The starting design is a 63-residue minibinder with two helices and a basic tail, modelled against a DUF3859 domain-containing protein from the PVC group.

Target: MAKKPIVSLKNYGIYSKWNSQSKEIPELIKYTDIIPAELEIEFGYILHIQKAKGSLIKFIIDHPPFTNDSDEIAPPFEGQQYIQSNDYYFFLGDTLWAPLEDKIGKWRLRSYIDKEIIADKTLIIESKSDE

Starting binder: QSKAARKWAAFKAEQEAKLAKALEELAESGSEDDAEEEARRLWKRMMQALREYRRRLFSRKRR

Predicted complex (target, then binder):
Amino acid sequence: MAKKPIVSLKNYGIYSKWNSQSKEIPELIKYTDIIPAELEIEFGYILHIQKAKGSLIKFIIDHPPFTNDSDEIAPPFEGQQYIQSNDYYFFLGDTLWAPLEDKIGKWRLRSYIDKEIIADKTLIIESKSDE
Amino acid sequence: QSKAARKWAAFKAEQEAKLAKALEELAESGSEDDAEEEARRLWKRMMQALREYRRRLFSRKRR
Repeated sequence: MAKKPIVSLKNYGIYSKWNSQSKEIPELIKYTDIIPAELEIEFGYILHIQKAKGSLIKFIIDHPPFTNDSDEIAPPFEGQQYIQSNDYYFFLGDTLWAPLEDKIGKWRLRSYIDKEIIADKTLIIESKSDE
Repeated sequence: QSKAARKWAAFKAEQEAKLAKALEELAESGSEDDAEEEARRLWKRMMQALREYRRRLFSRKRR
């Protein structure tokens, strides 16, 4: 009687803002693994997940070691969510804030169900001028 | 472990517990269609709270 989730990476890249005006997940603007370093840019991926209602999805976003004014390093962004339907679209993403320079580099987004990796996507945040 | 990292871990744990409780209460209410939509909204709210708090903890002065 074991459920076996069906997972596909629907798309990734740059998205519309994830705000309170819409109940839906953000809309894809550009399908790309290269993300320009812009304030408030929304980037990530969307997974289509089937046959997994009630399962716990865990995620981790590894990113460059940006810091605060006390030079404390931000740890990877980790979290979890219970899947709410057997036909579910899961958006995982983040945004950028000032300064942009310490956020340039690899942002590795991973998601798991039952310790099994179901998505592993690296997006590259790049300076807008290639200096 | 830095002070900001400890604050982050505590806030995340609090938010996850709050969501778990809200989801339990939602399951008890019984309406399947409303429950799925509400659960998506609750998760969106939690993620937005997590992202905003993290931004505050790991920010440098802008402009």

The binder's second helix lies across target Trp18, Phe59 and Phe77. Its first helix touches target Glu72 and Phe77, and its tail follows the target loop from Phe66 to Pro75. Every structure and effect on binding here comes from computation, not experiment. Each mutant is built on, and compared with, the best design so far, called the incumbent.

## Mutant 1

As a result of p.Met47Ile and p.Arg54Pro, much predicted affinity is lost. Binder Met47 packs against target Trp18, Phe59 and Phe77, whereas isoleucine reaches only Trp18. Proline gives up the arginine's contacts with target His63, Pro75 and Phe77, and probably distorts the second helix. Either mutation could be responsible.

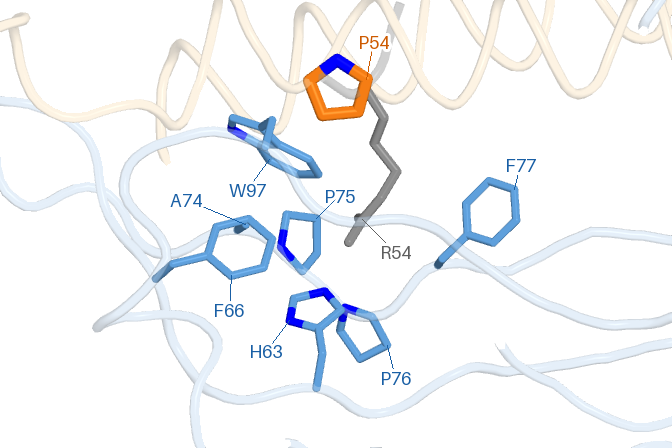
p.Arg54Pro near target His63, Pro75 and Phe77, with the old side chain gray, the new one orange and target residues blue. Throughout, dashed lines are the polar contacts of just the one model drawn; the text follows the consensus of the predictions, so the two can differ.

## Mutant 2

Should p.Arg40Asp and p.Arg60Lys be adopted, the target is expected to be held about equally tightly. Aspartate still packs against target Tyr88 and adds a hydrogen bond to it. In the tail, lysine loses the salt bridge to target Asp71 but preserves the hydrogen bond to Thr67. Neither mutation is kept.

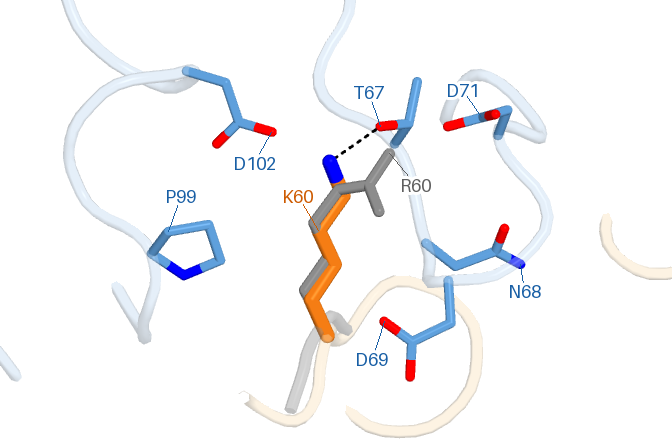
p.Arg60Lys beside target Thr67, Asn68 and Asp71.

## Mutant 3

If p.Ser2Lys and p.Glu37Asp are introduced, predicted binding stays about the same. Lysine only grazes target Glu72, where serine packed, while the shorter acid maintains the salt bridge to target Lys23. The starting design remains the incumbent.

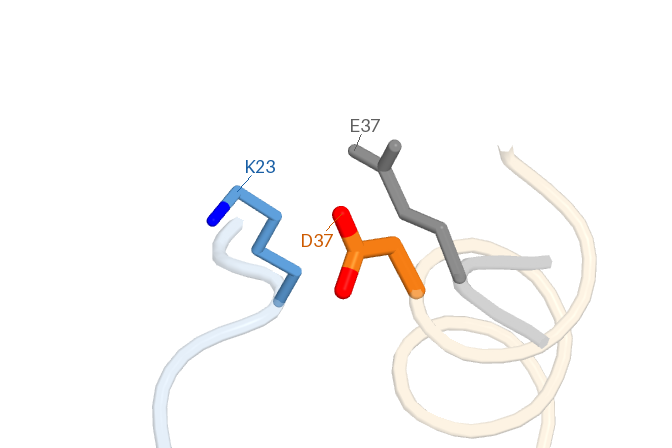
p.Glu37Asp beside target Lys23.

## Mutant 4

The binder bearing p.Trp8Phe and p.Trp43Tyr outperforms the incumbent in the prediction. On the first helix, phenylalanine still meets target Phe77. On the second, tyrosine retains target Trp18 and Gln81 but leaves Phe90. Binder Arg54 trades hydrogen bonds to target His63 and Pro75 for a salt bridge with Asp94 and packing against Trp97. Smaller rings may let the helices settle differently. Both mutations are carried forward.

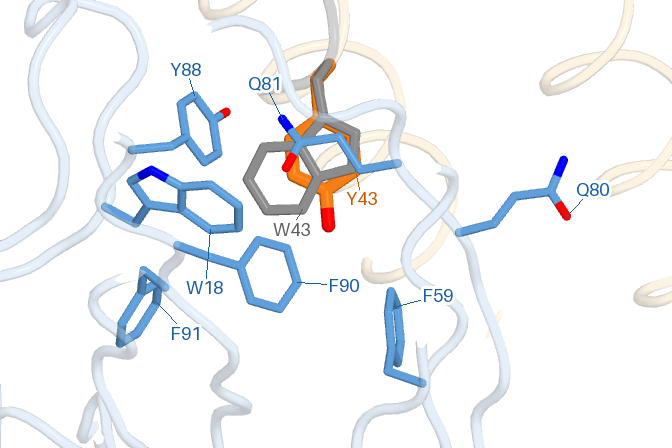
p.Trp43Tyr among target Trp18, Gln81 and Phe90.

## Mutant 5

As for p.Arg51Tyr and p.Phe58Tyr, the binder ends up with far worse predicted binding. In the incumbent, Arg51 pairs with target Glu42 and Phe58 nestles against target Phe66 and Ile73. The mutant cannot be placed reliably, so a lost charge pair or an awkwardly buried hydroxyl is only a guess.

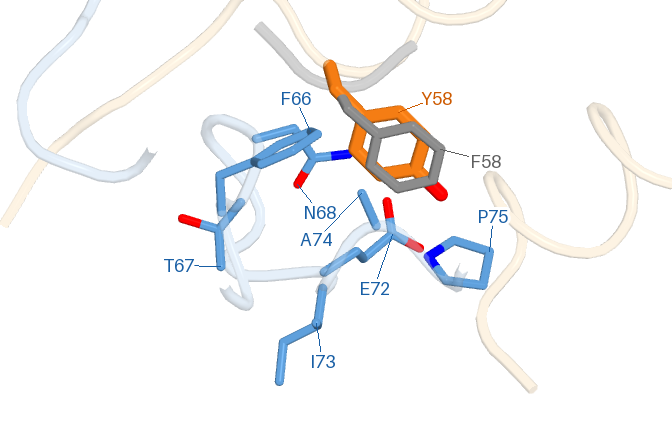
p.Phe58Tyr overlaid on the incumbent's pose, near target Phe66, Ile73 and Pro75.

## Mutant 6

As a result of p.Leu42Ala and p.Lys44Val, predicted affinity is neither appreciably gained nor lost. Binder position 42 makes no lasting target contact either way. Valine drops the lysine's hydrogen bonds to the target backbone at Asn19 and Ser22 but still packs against Trp18 and Ser20, suggesting those bonds are dispensable. The incumbent stands.

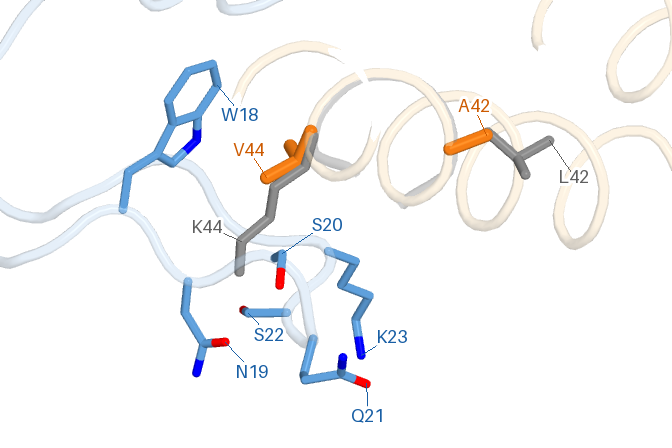
p.Lys44Val and p.Leu42Ala, with the target loop from Trp18 to Lys23.

## Mutant 7

Should p.Arg55Phe and p.Arg60Tyr be adopted, the target is predicted to be held far more weakly. Beforehand, binder Arg55 rests on target Trp97, and binder Arg60 bonds to target Thr67, Asn68 and Asp71. Neutral rings may suit this acidic neighborhood poorly, but no dependable pose emerges to show it.

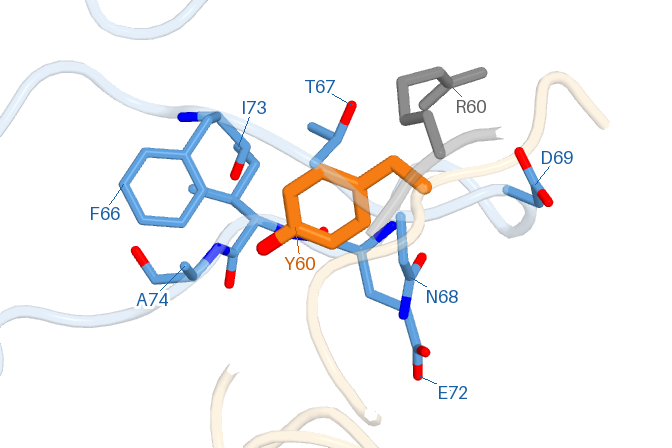
p.Arg60Tyr overlaid on the incumbent's pose, near target Thr67, Asn68 and Asp69.

## Mutant 8

If p.Leu19Tyr and p.Gln48Leu are introduced, predicted binding improves. Binder position 19, previously without steady contact, now packs against target Gln81 and Tyr82 and hydrogen-bonds to the latter's backbone. At binder position 48, a hydrogen bond to the backbone of target Trp18 gives way to packing along Trp18, Asn19 and Ser20. Broader coverage by both helices plausibly explains the gain, and both mutations join the incumbent.

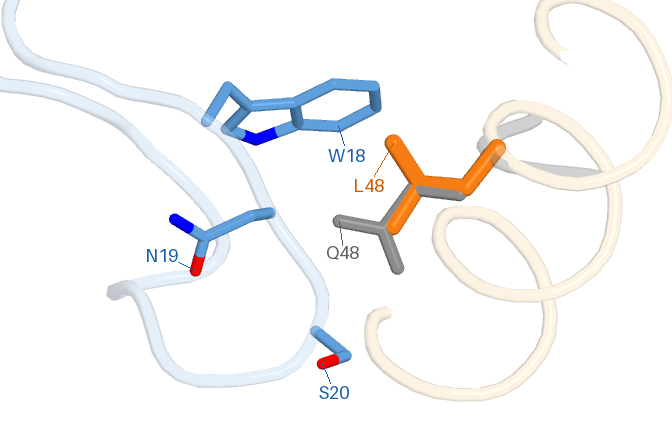
p.Gln48Leu beside target Trp18, Asn19 and Ser20.

## Mutant 9

The binder bearing p.Arg40Asp and p.Arg60Lys, retried on this background, performs like the incumbent in the model. Aspartate gives up target Glu24, Ile25 and Tyr89 but hydrogen-bonds to Tyr88, and lysine again loses target Asp71. Salt bridges gained elsewhere, to target Lys23 and Glu40, may compensate. Neither mutation is retained.

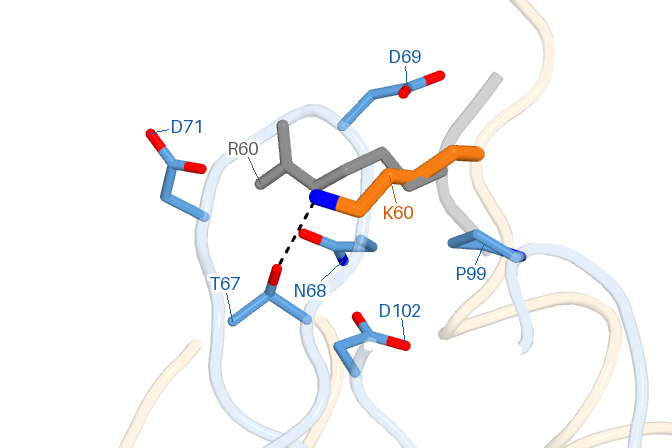
p.Arg60Lys near target Thr67, Asp69 and Asp71.

## Mutant 10

As for p.Leu48Ala and p.Phe58Ala, computed binding ends up far worse. Binder Ala48 only brushes target Trp18 and Ser20, and binder Ala58 loses the ring's packing against target Phe66 and Glu72 through Pro75. Methyl groups seem too small to cover these patches, although the two effects cannot be separated.

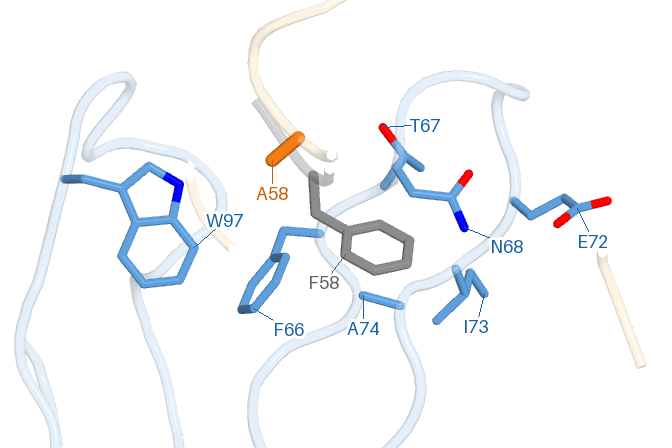
p.Phe58Ala near target Phe66, Ile73 and Trp97.

## Mutant 11

As a result of p.Glu16Lys and p.Arg60Leu, predicted affinity falls sharply. The first reverses a charge beside target Gln80, and the second removes the polar group that bonds to target Thr67 and Asp71. With no trustworthy placement for the mutant, the cause remains uncertain.

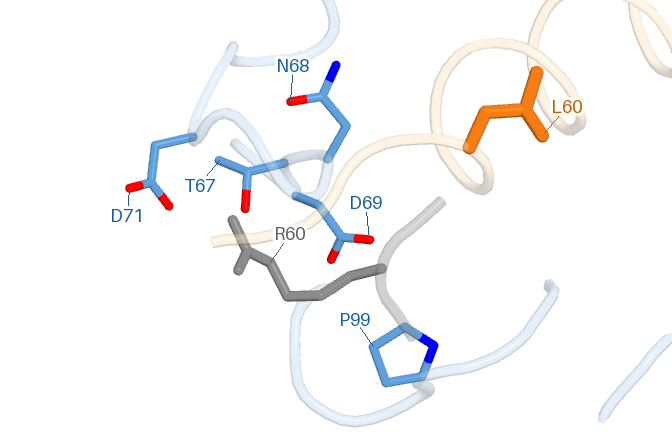
p.Arg60Leu overlaid on the incumbent's pose, near target Thr67, Asp71 and Pro99.

## Mutant 12

Should p.Arg41Tyr and p.Arg54Lys be adopted, the target is expected to be held more weakly. Tyrosine abandons target Glu24 and scarcely reaches Ser20. Lysine keeps the salt bridge to target Asp94 and the packing against Trp97 but loses Phe77, hinting that charge alone is insufficient here. Binder Tyr19 also loses its packing.

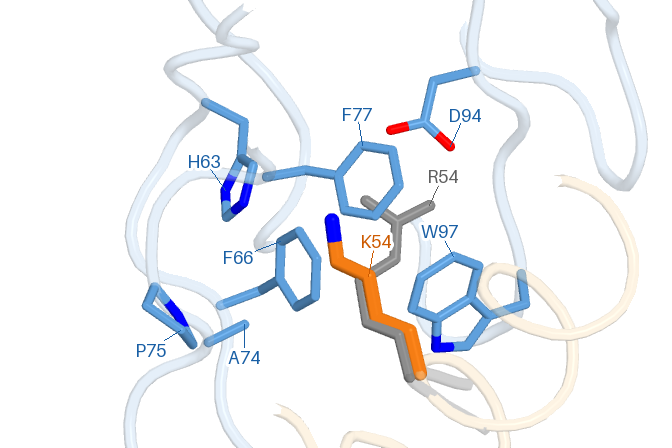
p.Arg54Lys among target Phe77, Asp94 and Trp97.

## Mutant 13

If p.Ser2Met and p.Met47Leu are introduced, modelled binding stays about the same. Binder position 2 still meets target Glu72. Leucine preserves packing against target Trp18, Phe59 and Phe77, which the earlier isoleucine mutant does not, so the position of the side-chain branch may matter. The incumbent is unchanged.

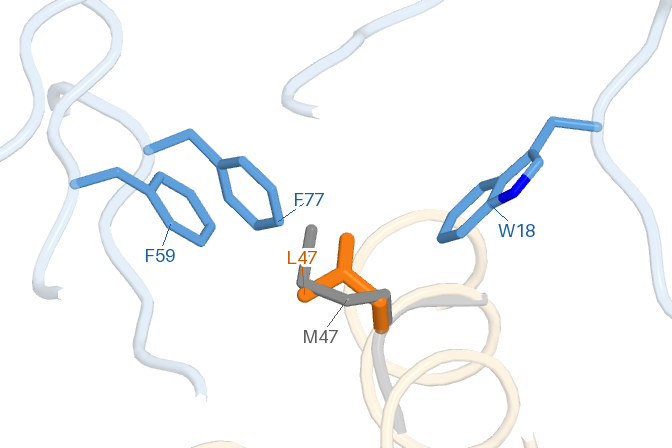
p.Met47Leu against target Trp18, Phe59 and Phe77.

## Mutant 14

The binder bearing p.Ala4Tyr and p.Arg54Gln is predicted to underperform the incumbent. Glutamine retains target Phe77 and Trp97 but, being neutral, forfeits the salt bridge to Asp94. Tyrosine packs against target Asn68 and Glu72, while the binder backbone at positions 3 and 4 loses its hydrogen bonds to that glutamate. Either loss could matter.

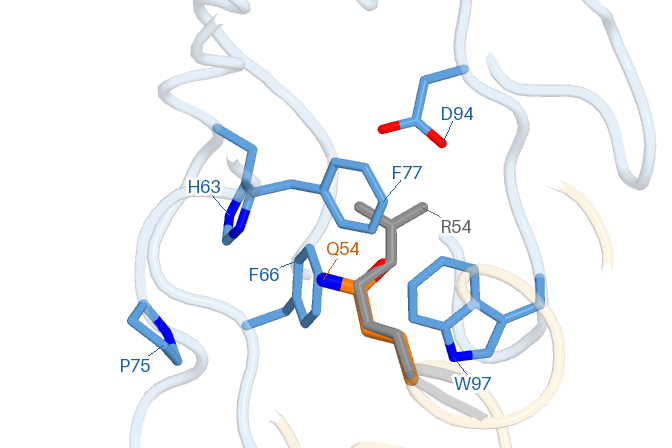
p.Arg54Gln among target Phe77, Asp94 and Trp97.

## Mutant 15

As for p.Lys3Met and p.Ser59Arg, the binder is modelled to bind about as well as before. Binder position 3 bonds to target Glu72 through its backbone, which methionine preserves. Arginine packs against target Trp97, which serine only skims, without evident benefit. Neither is kept.

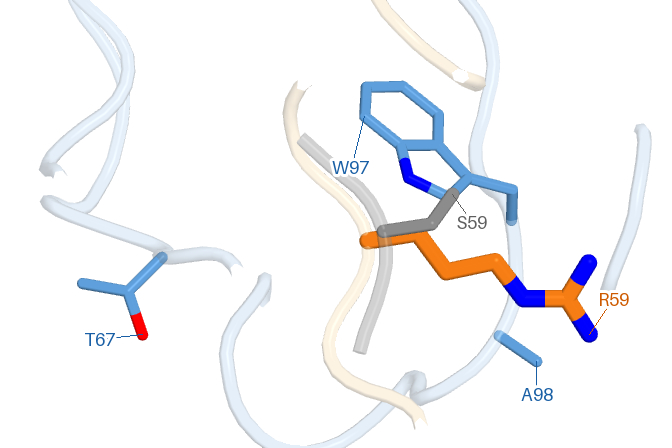
p.Ser59Arg near target Thr67, Trp97 and Ala98.

## Mutant 16

As a result of p.Arg40Asp and p.Arg62Gly, predicted affinity is essentially unchanged. Aspartate again exchanges broader contact for a hydrogen bond to target Tyr88, and glycine removes only a glancing contact with target Asp69. The incumbent stays.

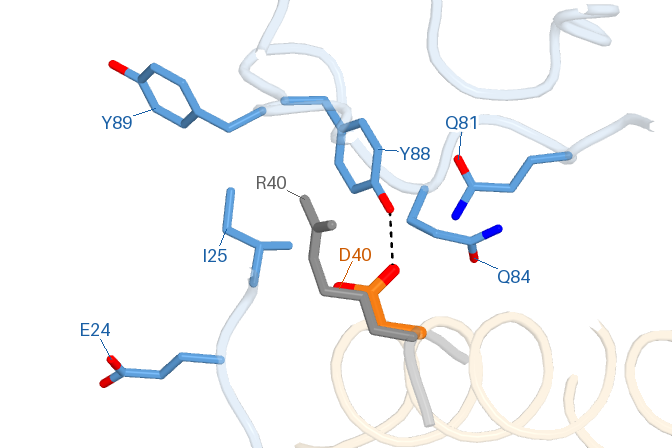
p.Arg40Asp near target Glu24, Ile25 and Tyr88.

## Final design

The best design is mutant 8, which carries p.Trp8Phe, p.Leu19Tyr, p.Trp43Tyr and p.Gln48Leu. Its predicted binding is far better than the starting design's, and its interface is modelled with confidence.

Final binder: QSKAARKFAAFKAEQEAKYAKALEELAESGSEDDAEEEARRLYKRMMLALREYRRRLFSRKRR

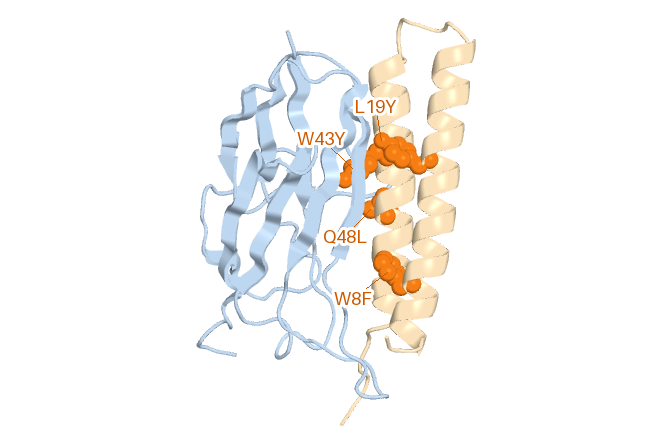
The final complex, with the target pale blue, the binder pale orange and side chains that differ from the start as orange spheres.

## What the target wants

The predictions favor nonpolar coverage of target Trp18, Phe59 and Phe77, with methionine or leucine at binder position 47. They favor binder Phe8 with Tyr43 over the original tryptophans, and binder Tyr19 with Leu48 for reaching target Tyr82 and the Trp18 loop. Each gain belongs to a pair of mutations.

Toward the tail, the preferred binder retains Arg51 opposite target Glu42, and Phe58 against target Phe66. Arginine at binder position 54 appears to suit the site by combining aromatic packing with a salt bridge to target Asp94, while position 60 accepts arginine or lysine. Binder positions 2, 3, 37, 40, 42, 44, 59 and 62 tolerate the substitutions tried.

The predictions argue against proline within the second helix, truncating binder positions 48 and 58 together, and replacing the positive charges at 51, 54 or 60 with neutral side chains. These cautions are inferences, since each comes from mutants with two changes.